# Tuning a minibinder against a streptococcal regulator

The starting design was an 84-residue minibinder with three helices, modelled against the M protein trans-acting positive regulator from Streptococcus. All structures and binding effects here were computed, and none was measured experimentally.

Target sequence: MAELKEEFQDLFCLRVIRRTVHLDIYTKLNPLVYFHRIYQGSIFLRLLCYFLREEKESFACFIQKEYLSRATGYRLCDKCLDFLKGIRLSLDKYQVIGPEYRIRFLIALLEYKFGIHLYAITEKELEIVFDLISASNAHLSIEAFEEATEESRFFCILMVLMWKRKDFAADIPESPELTRLKTLFIYPKLLSLTKNIMESALEITFTQADYDYLFLAYCTDSQSFFQRQMVR

Starting binder: DDDDSFFAFFLFYDFFLEKFERAKKRVERIYDDDDDDDDDDDDIWDLAERFDDDGDDDNDDIKILIVLLLAIALQLKFFFAEDE

Modelled complex:
């Protein structure tokens, strides 16, 4: 019996014993489903979305339209800042700032969990993402996603943000683990498909950071829909 | 309570954990048989990097799933490692 050392020892231990994967998580977990329901439709979420919008009215106008006192508005701003600090983001002049990949995941998660639409997504844009998904299924011999299901929505949002927010670099952290993952067969195949399908259709040249972002987004969401138990 | 920073942390953590558990279950399902008795020293990275010695399509699926699992673990590190 052997235990494989893993570079993620500060959060969890990942071991392979007799071809069985064992994960031990060292971080205490709290249930969040109850919190999702409490925050839905709240002034907190509307203010957070205000801080995420690129084109927006002044903060004073927002406070007035929401029927808030200035004191209450500033207290809510402090609560939103505390929230953002929980994922290592912050505010500058009423705008969310920080690593772009975290901002995109926040935007996508807000839509996925709460139905908040910060960016309009057209049917044409969805078709481009679905073309990528279909090509990846064919070329990687996996079924990463079923058709336009609830479970593929998160990935679709993350992909659309690549061009909706193209003026912001993706800011993927460097790490030895990421460098090693990029040498594996999925990454070069996914890059090729993205170039042939998305860059052509959108007339955009993606940077290395964009490809790293796409790779991590693909890996994060694809296995949620992976239905290999019945495949021959 | 009013600790919104913990809400953001747990919202993201719960999401990534759900994705990780799904990937883990699929790897475990594929790995359910074919034991190599005492040869359990394989580095999970070596498993992910090892390709096509046998051409078994089910083995290609597990290599893909291991890569996905490692990528989610990396994102857990990126989002939640305490002090970098």
């Amino acid at each position: 019996m052997a235990e494989l050392k893993e570079e993620f020892q500060d959060l969890f231990c990942l071991r392979v014993i007799r071809r069985t994967v064992h994960l031990d998580i060292y971080t205490k977990l709290n249930p969040l489903v109850y919190f999702h329901r409490i925050y839905q439709g709240s002034i907190f979420l509307r203010l957070l979305c205000y801080f995420l919008r690129e084109e927006k009215e002044s903060f004073a106008c927002f406070i007035q339209k929401e029927y808030l006192s200035r004191a209450t508005g500033y207290r809510l701003c402090d609560k939103c800042l505390d929230f953002l600090k929980g994922i290592r983001l912050s505010l500058d002049k009423y705008q969310v700032i920080g690593p772009e990949y975290r901002i995109r995941f926040l935007i996508a998660l807000l839509e996925y969990k709460f139905g908040i639409h910060l960016y309009a997504i057209t049917e044409k844009e969805l078709e481009i993402v679905f073309d990528l998904i279909s090509a990846s299924n064919a070329h990687l011999s996996i079924e990463a996603f079923e058709e336009a299901t609830e479970e593929s929505r998160f990935f679709c949002i993350l992909m659309v943000l690549m061009w909706k927010r193209k003026d912001f670099a993706a800011d993927i952290p460097e790490s030895p683990e990421l460098t090693r993952l990029k040498t594996l067969f999925i990454y070069p195949k996914l890059l090729s498909l993205t170039k042939n399908i998305m860059e052509s259709a959108l007339e955009i040249t993606f940077t290395q950071a964009d490809y790293d972002y796409l790779f991590l987004a693909y890996c994060t969401d694809s296995q949620s829909f992976f239905q290999r138990q019945m495949v021959r | 309570d009013d600790d919104d920073s913990f809400f953001a942390f747990f919202l993201f953590y719960d999401f990534f954990l759900e994705k990780f558990e799904r990937a883990k279950k699929r790897v475990e399902r594929i790995y359910d048989d074919d034991d190599d008795d005492d040869d359990d020293d394989d580095d999970i990275w070596d498993l992910a990097e090892r390709f096509d010695d046998d051409g078994d399509d089910d083995n290609d699926d597990i290599k893909i799933l291991i890569v996905l699992l490692l990528a989610i673990a990396l994102q857990l590190k990126f989002f939640f490692a305490e002090d970098e």

The first and third helices made most of the interface. Binder F7, F12, F15 and F16 lay along a hydrophobic stretch that included target F83, F105 and L109, while binder F78 and F79 sat near target R102. The second helix reached target R180 through W45 and E49. All mutations below are in the binder.

## 1. Y31I and A73L

This pair ranked level with the starting design and was not kept. Neither position had touched the target steadily before. I31, in helix 1, now met target V16 and R19, and L73, in helix 3, met target F12, L14 and L23. However, the pose shifted and binder D4 lost its salt bridge to target K79, so gains and losses may have cancelled.

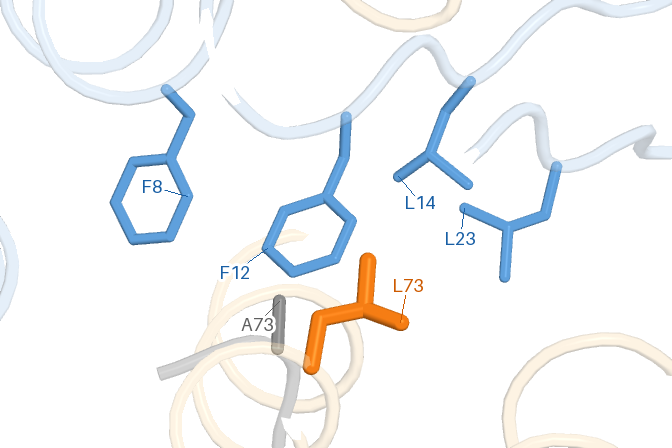
A73L near target F12, L14 and L23, with the old side chain gray, the new one orange and target residues blue. Only one of the repeated predictions is pictured each time, with dashes for its possible hydrogen bonds; the text goes by what most predictions agree on, which may be fewer bonds.

## 2. F78M

F78M made no real difference by the score, so the start remained the running best. At the end of helix 3, methionine kept the backbone hydrogen bond to target R102 and the packing against P173 and L216, while trading S175 for Y101. A flexible hydrophobic chain apparently served as well as the ring.

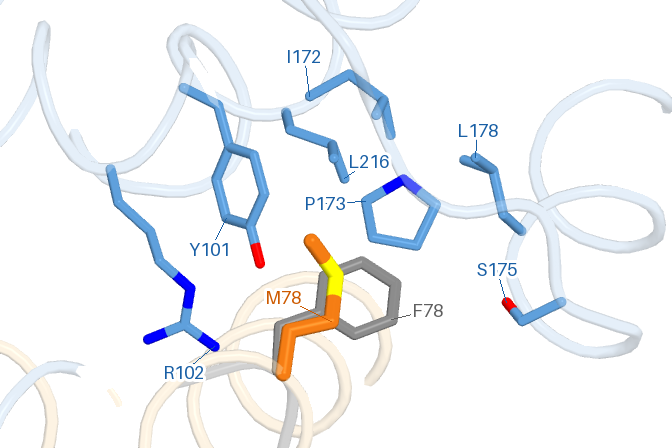
F78M with target Y101, R102, P173, S175 and L216.

## 3. D60K

D60K was predicted to boost binding and became the running best. The aspartate in helix 3 had no steady partner, whereas lysine reached target L140, plausibly using the hydrocarbon part of its longer chain. Binder A23 also gained a backbone hydrogen bond to target Q223.

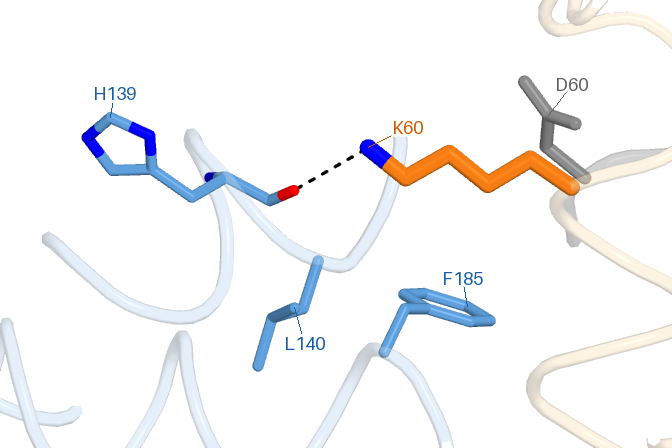
D60K beside target H139, L140 and F185.

## 4. F79K

This candidate ranked far lower than the running best and was dropped. F79, at the tip of helix 3, had rested against target Y101, R102 and F105. Lysine gave no reliable pose, perhaps because it removed the aromatic surface and brought a positive charge near an arginine.

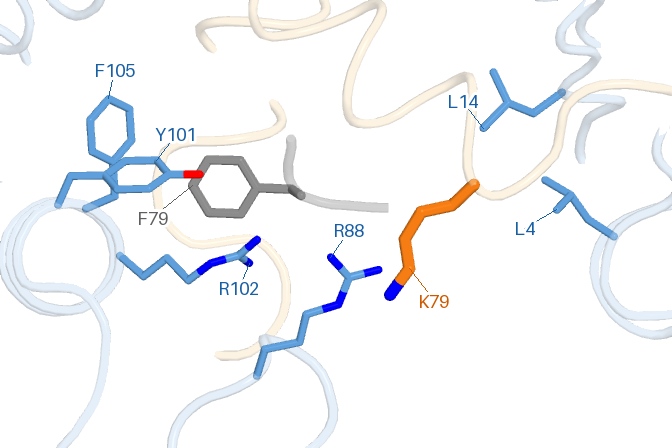
F79K laid onto the earlier pose, near target Y101, R102 and F105.

## 5. F79G

F79G was computed to be strongly unfavorable and was discarded. Glycine left no side chain to cover target Y101, R102 and F105, and the binder could not be placed with confidence. Since glycine is uncharged, the lost ring was a likelier common cause than charge.

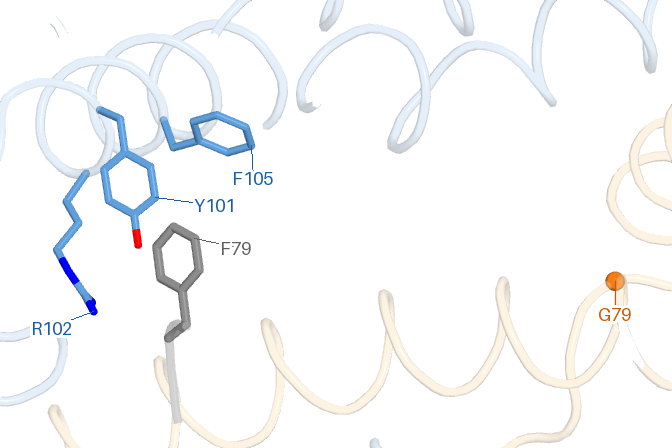
F79G laid onto the earlier pose, with target Y101, R102 and F105.

## 6. F79L and E84A

Together these were far inferior by the score, and neither was kept. The pose was again uncertain. The terminal E84 had no steady partner, so suspicion fell on F79L, although it was not tested alone. All three replacements fit the idea that position 79 needed a broad, flat ring against the target's aromatics.

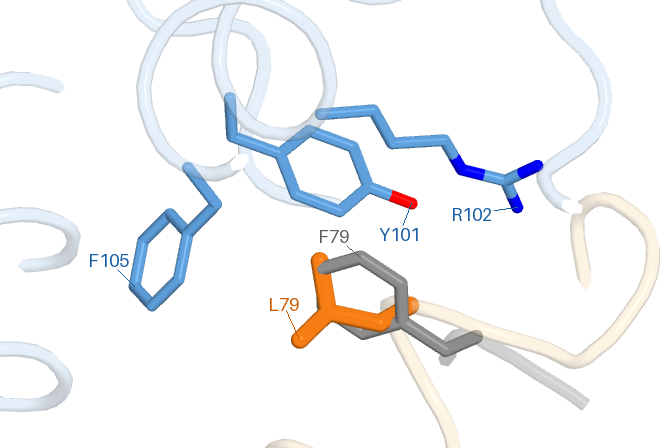
F79L with target Y101, R102 and F105.

## 7. F12I

F12I was predicted to diminish binding and was set aside. The helix 1 phenylalanine had nestled among target I87, F105, L106 and L109. No dependable pose emerged with isoleucine, which is also hydrophobic but, being shorter and branched near the backbone, may have filled that space poorly.

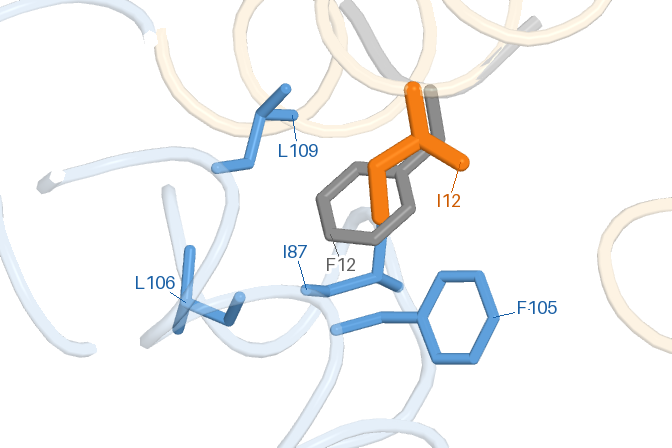
F12I among target I87, F105, L106 and L109.

## 8. F7I and I72Y

The double mutation ranked much lower and was rejected. In the running best, F7 in helix 1 only grazed target F83, and I72 in helix 3 only brushed target C219 and T220. Such light contacts did not explain the loss of a trustworthy pose, and neither mutation could be singled out.

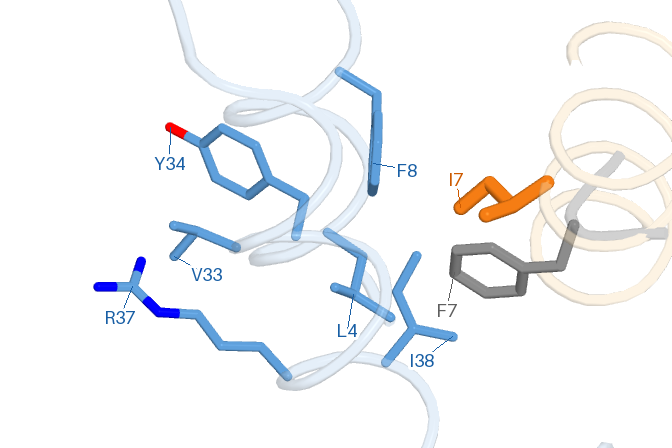
F7I with target L4, F8, V33, Y34, R37 and I38.

## 9. E49D

By the score, E49D was inferior to the running best, which stayed in place. E49 in helix 2 had formed a salt bridge with target R180. Aspartate has the same charge but is one carbon shorter, so it may have fallen short of the arginine. The pose was too uncertain to confirm this.

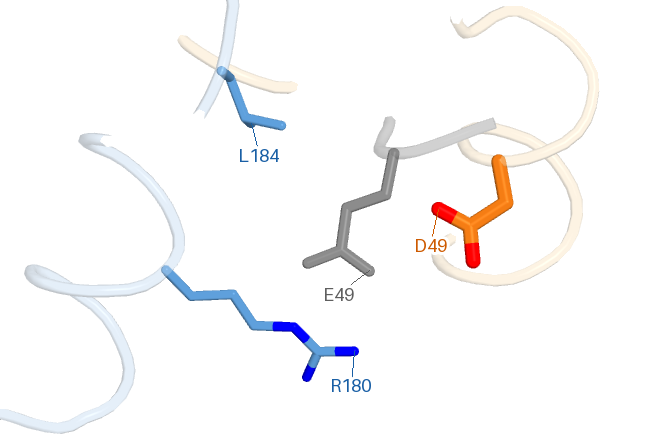
E49D laid onto the earlier pose, beside target R180 and L184.

## 10. R26K

R26K left predicted binding essentially unchanged and was not adopted. The helix 1 arginine had lain against target Q223 and F226, whereas lysine only skimmed Q223. New packing elsewhere, binder F10 on target P31 and binder F51 on target F185, may have compensated.

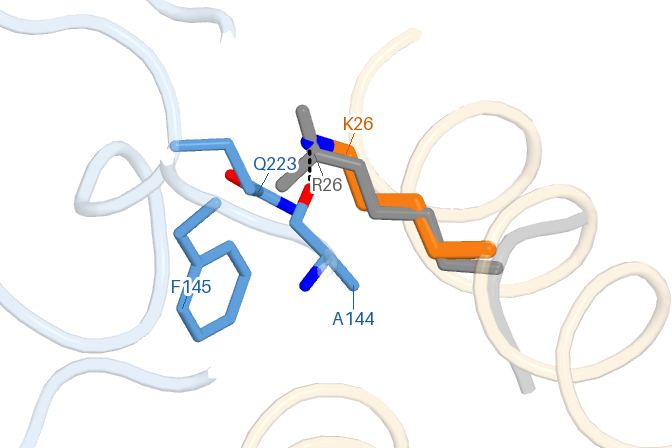
R26K near target A144, F145 and Q223, with the old binder laid onto the new pose.

## 11. F9R and K19R

This helix 1 pair was computed to be highly favorable and became the running best. Position 9 moved from target F8 and F12 to G86. At position 19, arginine kept lysine's salt bridge to target D221 and gave up a hydrogen bond to S224. It added a hydrogen bond to Y112, packing against T220 and a backbone hydrogen bond to Q223.

Arginine's broad guanidinium group can serve several partners at once, which could explain the gain, but neither mutation was tried separately.

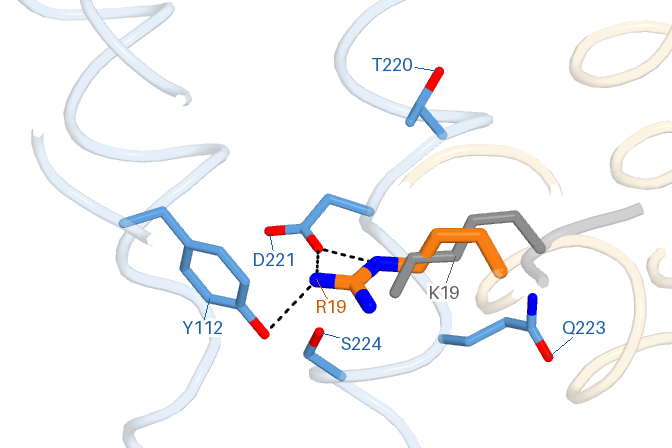
K19R with target Y112, T220, D221, Q223 and S224.

## 12. F15L, D35Y and D38Y

The three mutations were computed to be unfavorable and were dropped. F15 in helix 1 had spanned target L109, Y112, F154 and T220, but leucine retained only F154. Loop positions 35 and 38 had no steady target contact before or after. Lost packing at 15 was the likeliest cause, though it was not isolated.

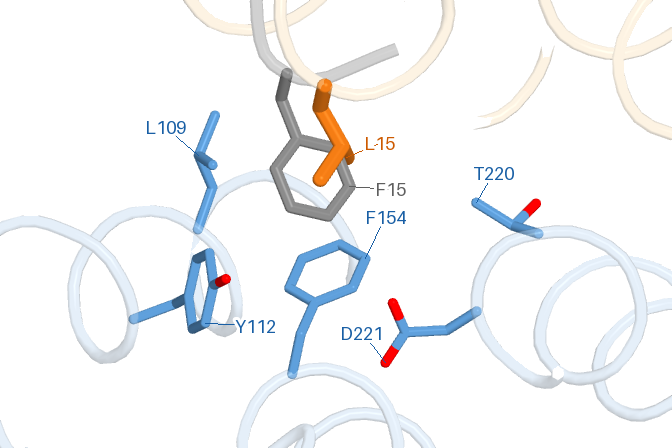
F15L near target L109, Y112, F154 and T220.

## 13. L11M and F51V

This candidate ranked alongside the running best without replacing it. In helix 1, M11 added target L109 and F114 to leucine's contact with K113. Meanwhile the smaller valine at loop position 51 lost hold of target F185, so the two effects may have offset each other.

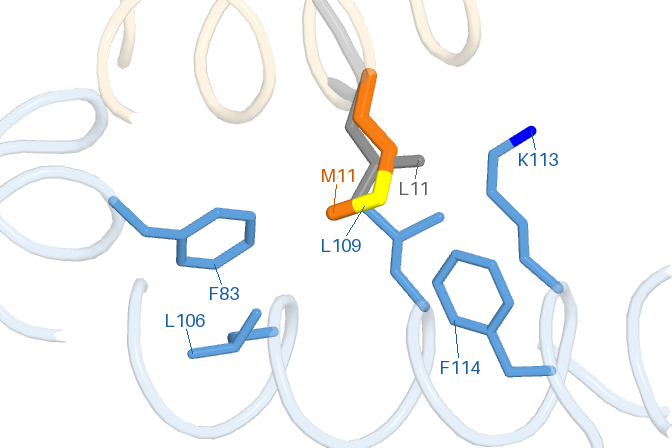
L11M beside target L109, K113 and F114.

## 14. F16L, D46K and F78M

This combination ranked higher and took over as the running best. L16 in helix 1 kept target F105 but let go of T220. Position 46 in helix 2 had no steady partner either way, and M78 made the same contacts as in candidate 2.

The pose shifted, bringing binder F7, A8 and F15 against target F114, I87 and F105, respectively, while binder L74 and F80 lost some packing. That resettling may have helped. F78M had been neutral alone in an earlier background, and no single mutation could take the credit.

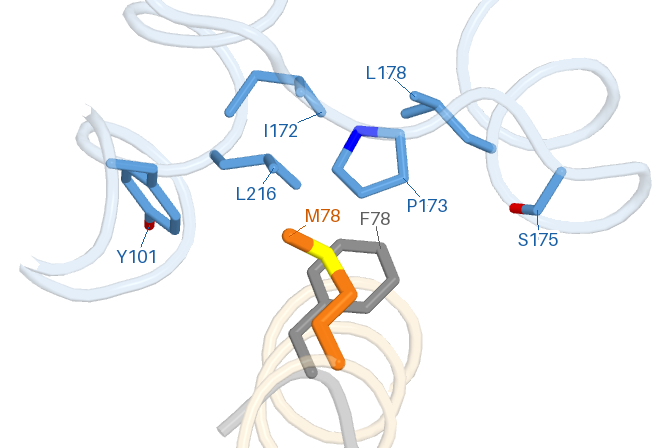
F78M with target Y101, P173, S175 and L216.

## 15. D56P

D56P was neither superior nor inferior by the score and was not retained. This loop position made no steady contact with the target as either residue, and any stiffening from proline brought no evident benefit.

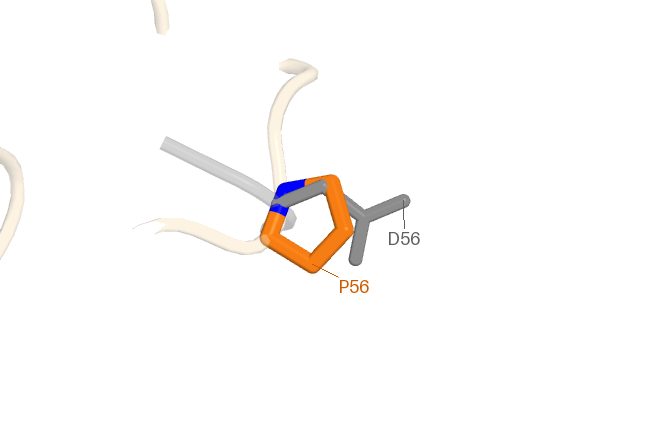
D56P, with no target residue close enough to be drawn.

## What the predictions favor

Candidate 14 was the best overall, carrying F9R, F16L, K19R, D46K, D60K and F78M. It ranked far higher than the start, with a confidently predicted interface.

Final binder: DDDDSFFARFLFYDFLLERFERAKKRVERIYDDDDDDDDDDDDIWKLAERFDDDGDDDNKDIKILIVLLLAIALQLKMFFAEDE

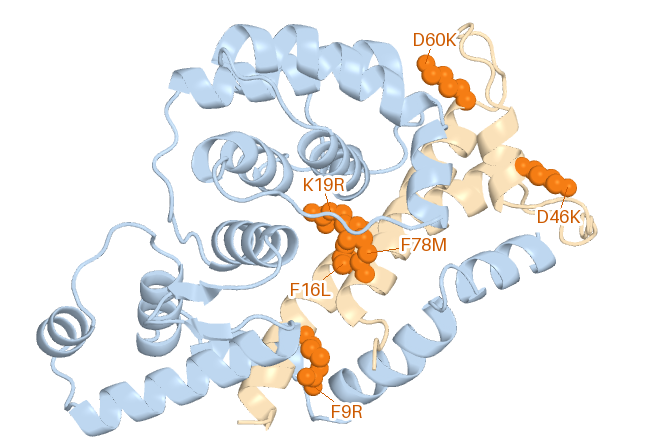
The final complex, with the target pale blue, the binder pale orange and side chains that differ from the start as orange spheres.

The predictions favored large aromatics on the target's hydrophobic face: binder F79 against target Y101, R102 and F105, binder F12 among target I87, F105, L106 and L109, and probably binder F15 against target Y112 and F154. Position 78 accepted either phenylalanine or methionine, and leucine at 16 was compatible with the best design.

Around that core, they favored long charged side chains: binder E49 reaching target R180, binder K60 near target H139 and L140, and, as a pair, binder R9 and R19, which ended up bridging to target D24 and D221.

The models argued against giving up the rings at 12, 79 and probably 15, shortening the acid at 49, or combining F7I with I72Y. Extra contacts brought no predicted gain in the candidates that also gave up existing ones.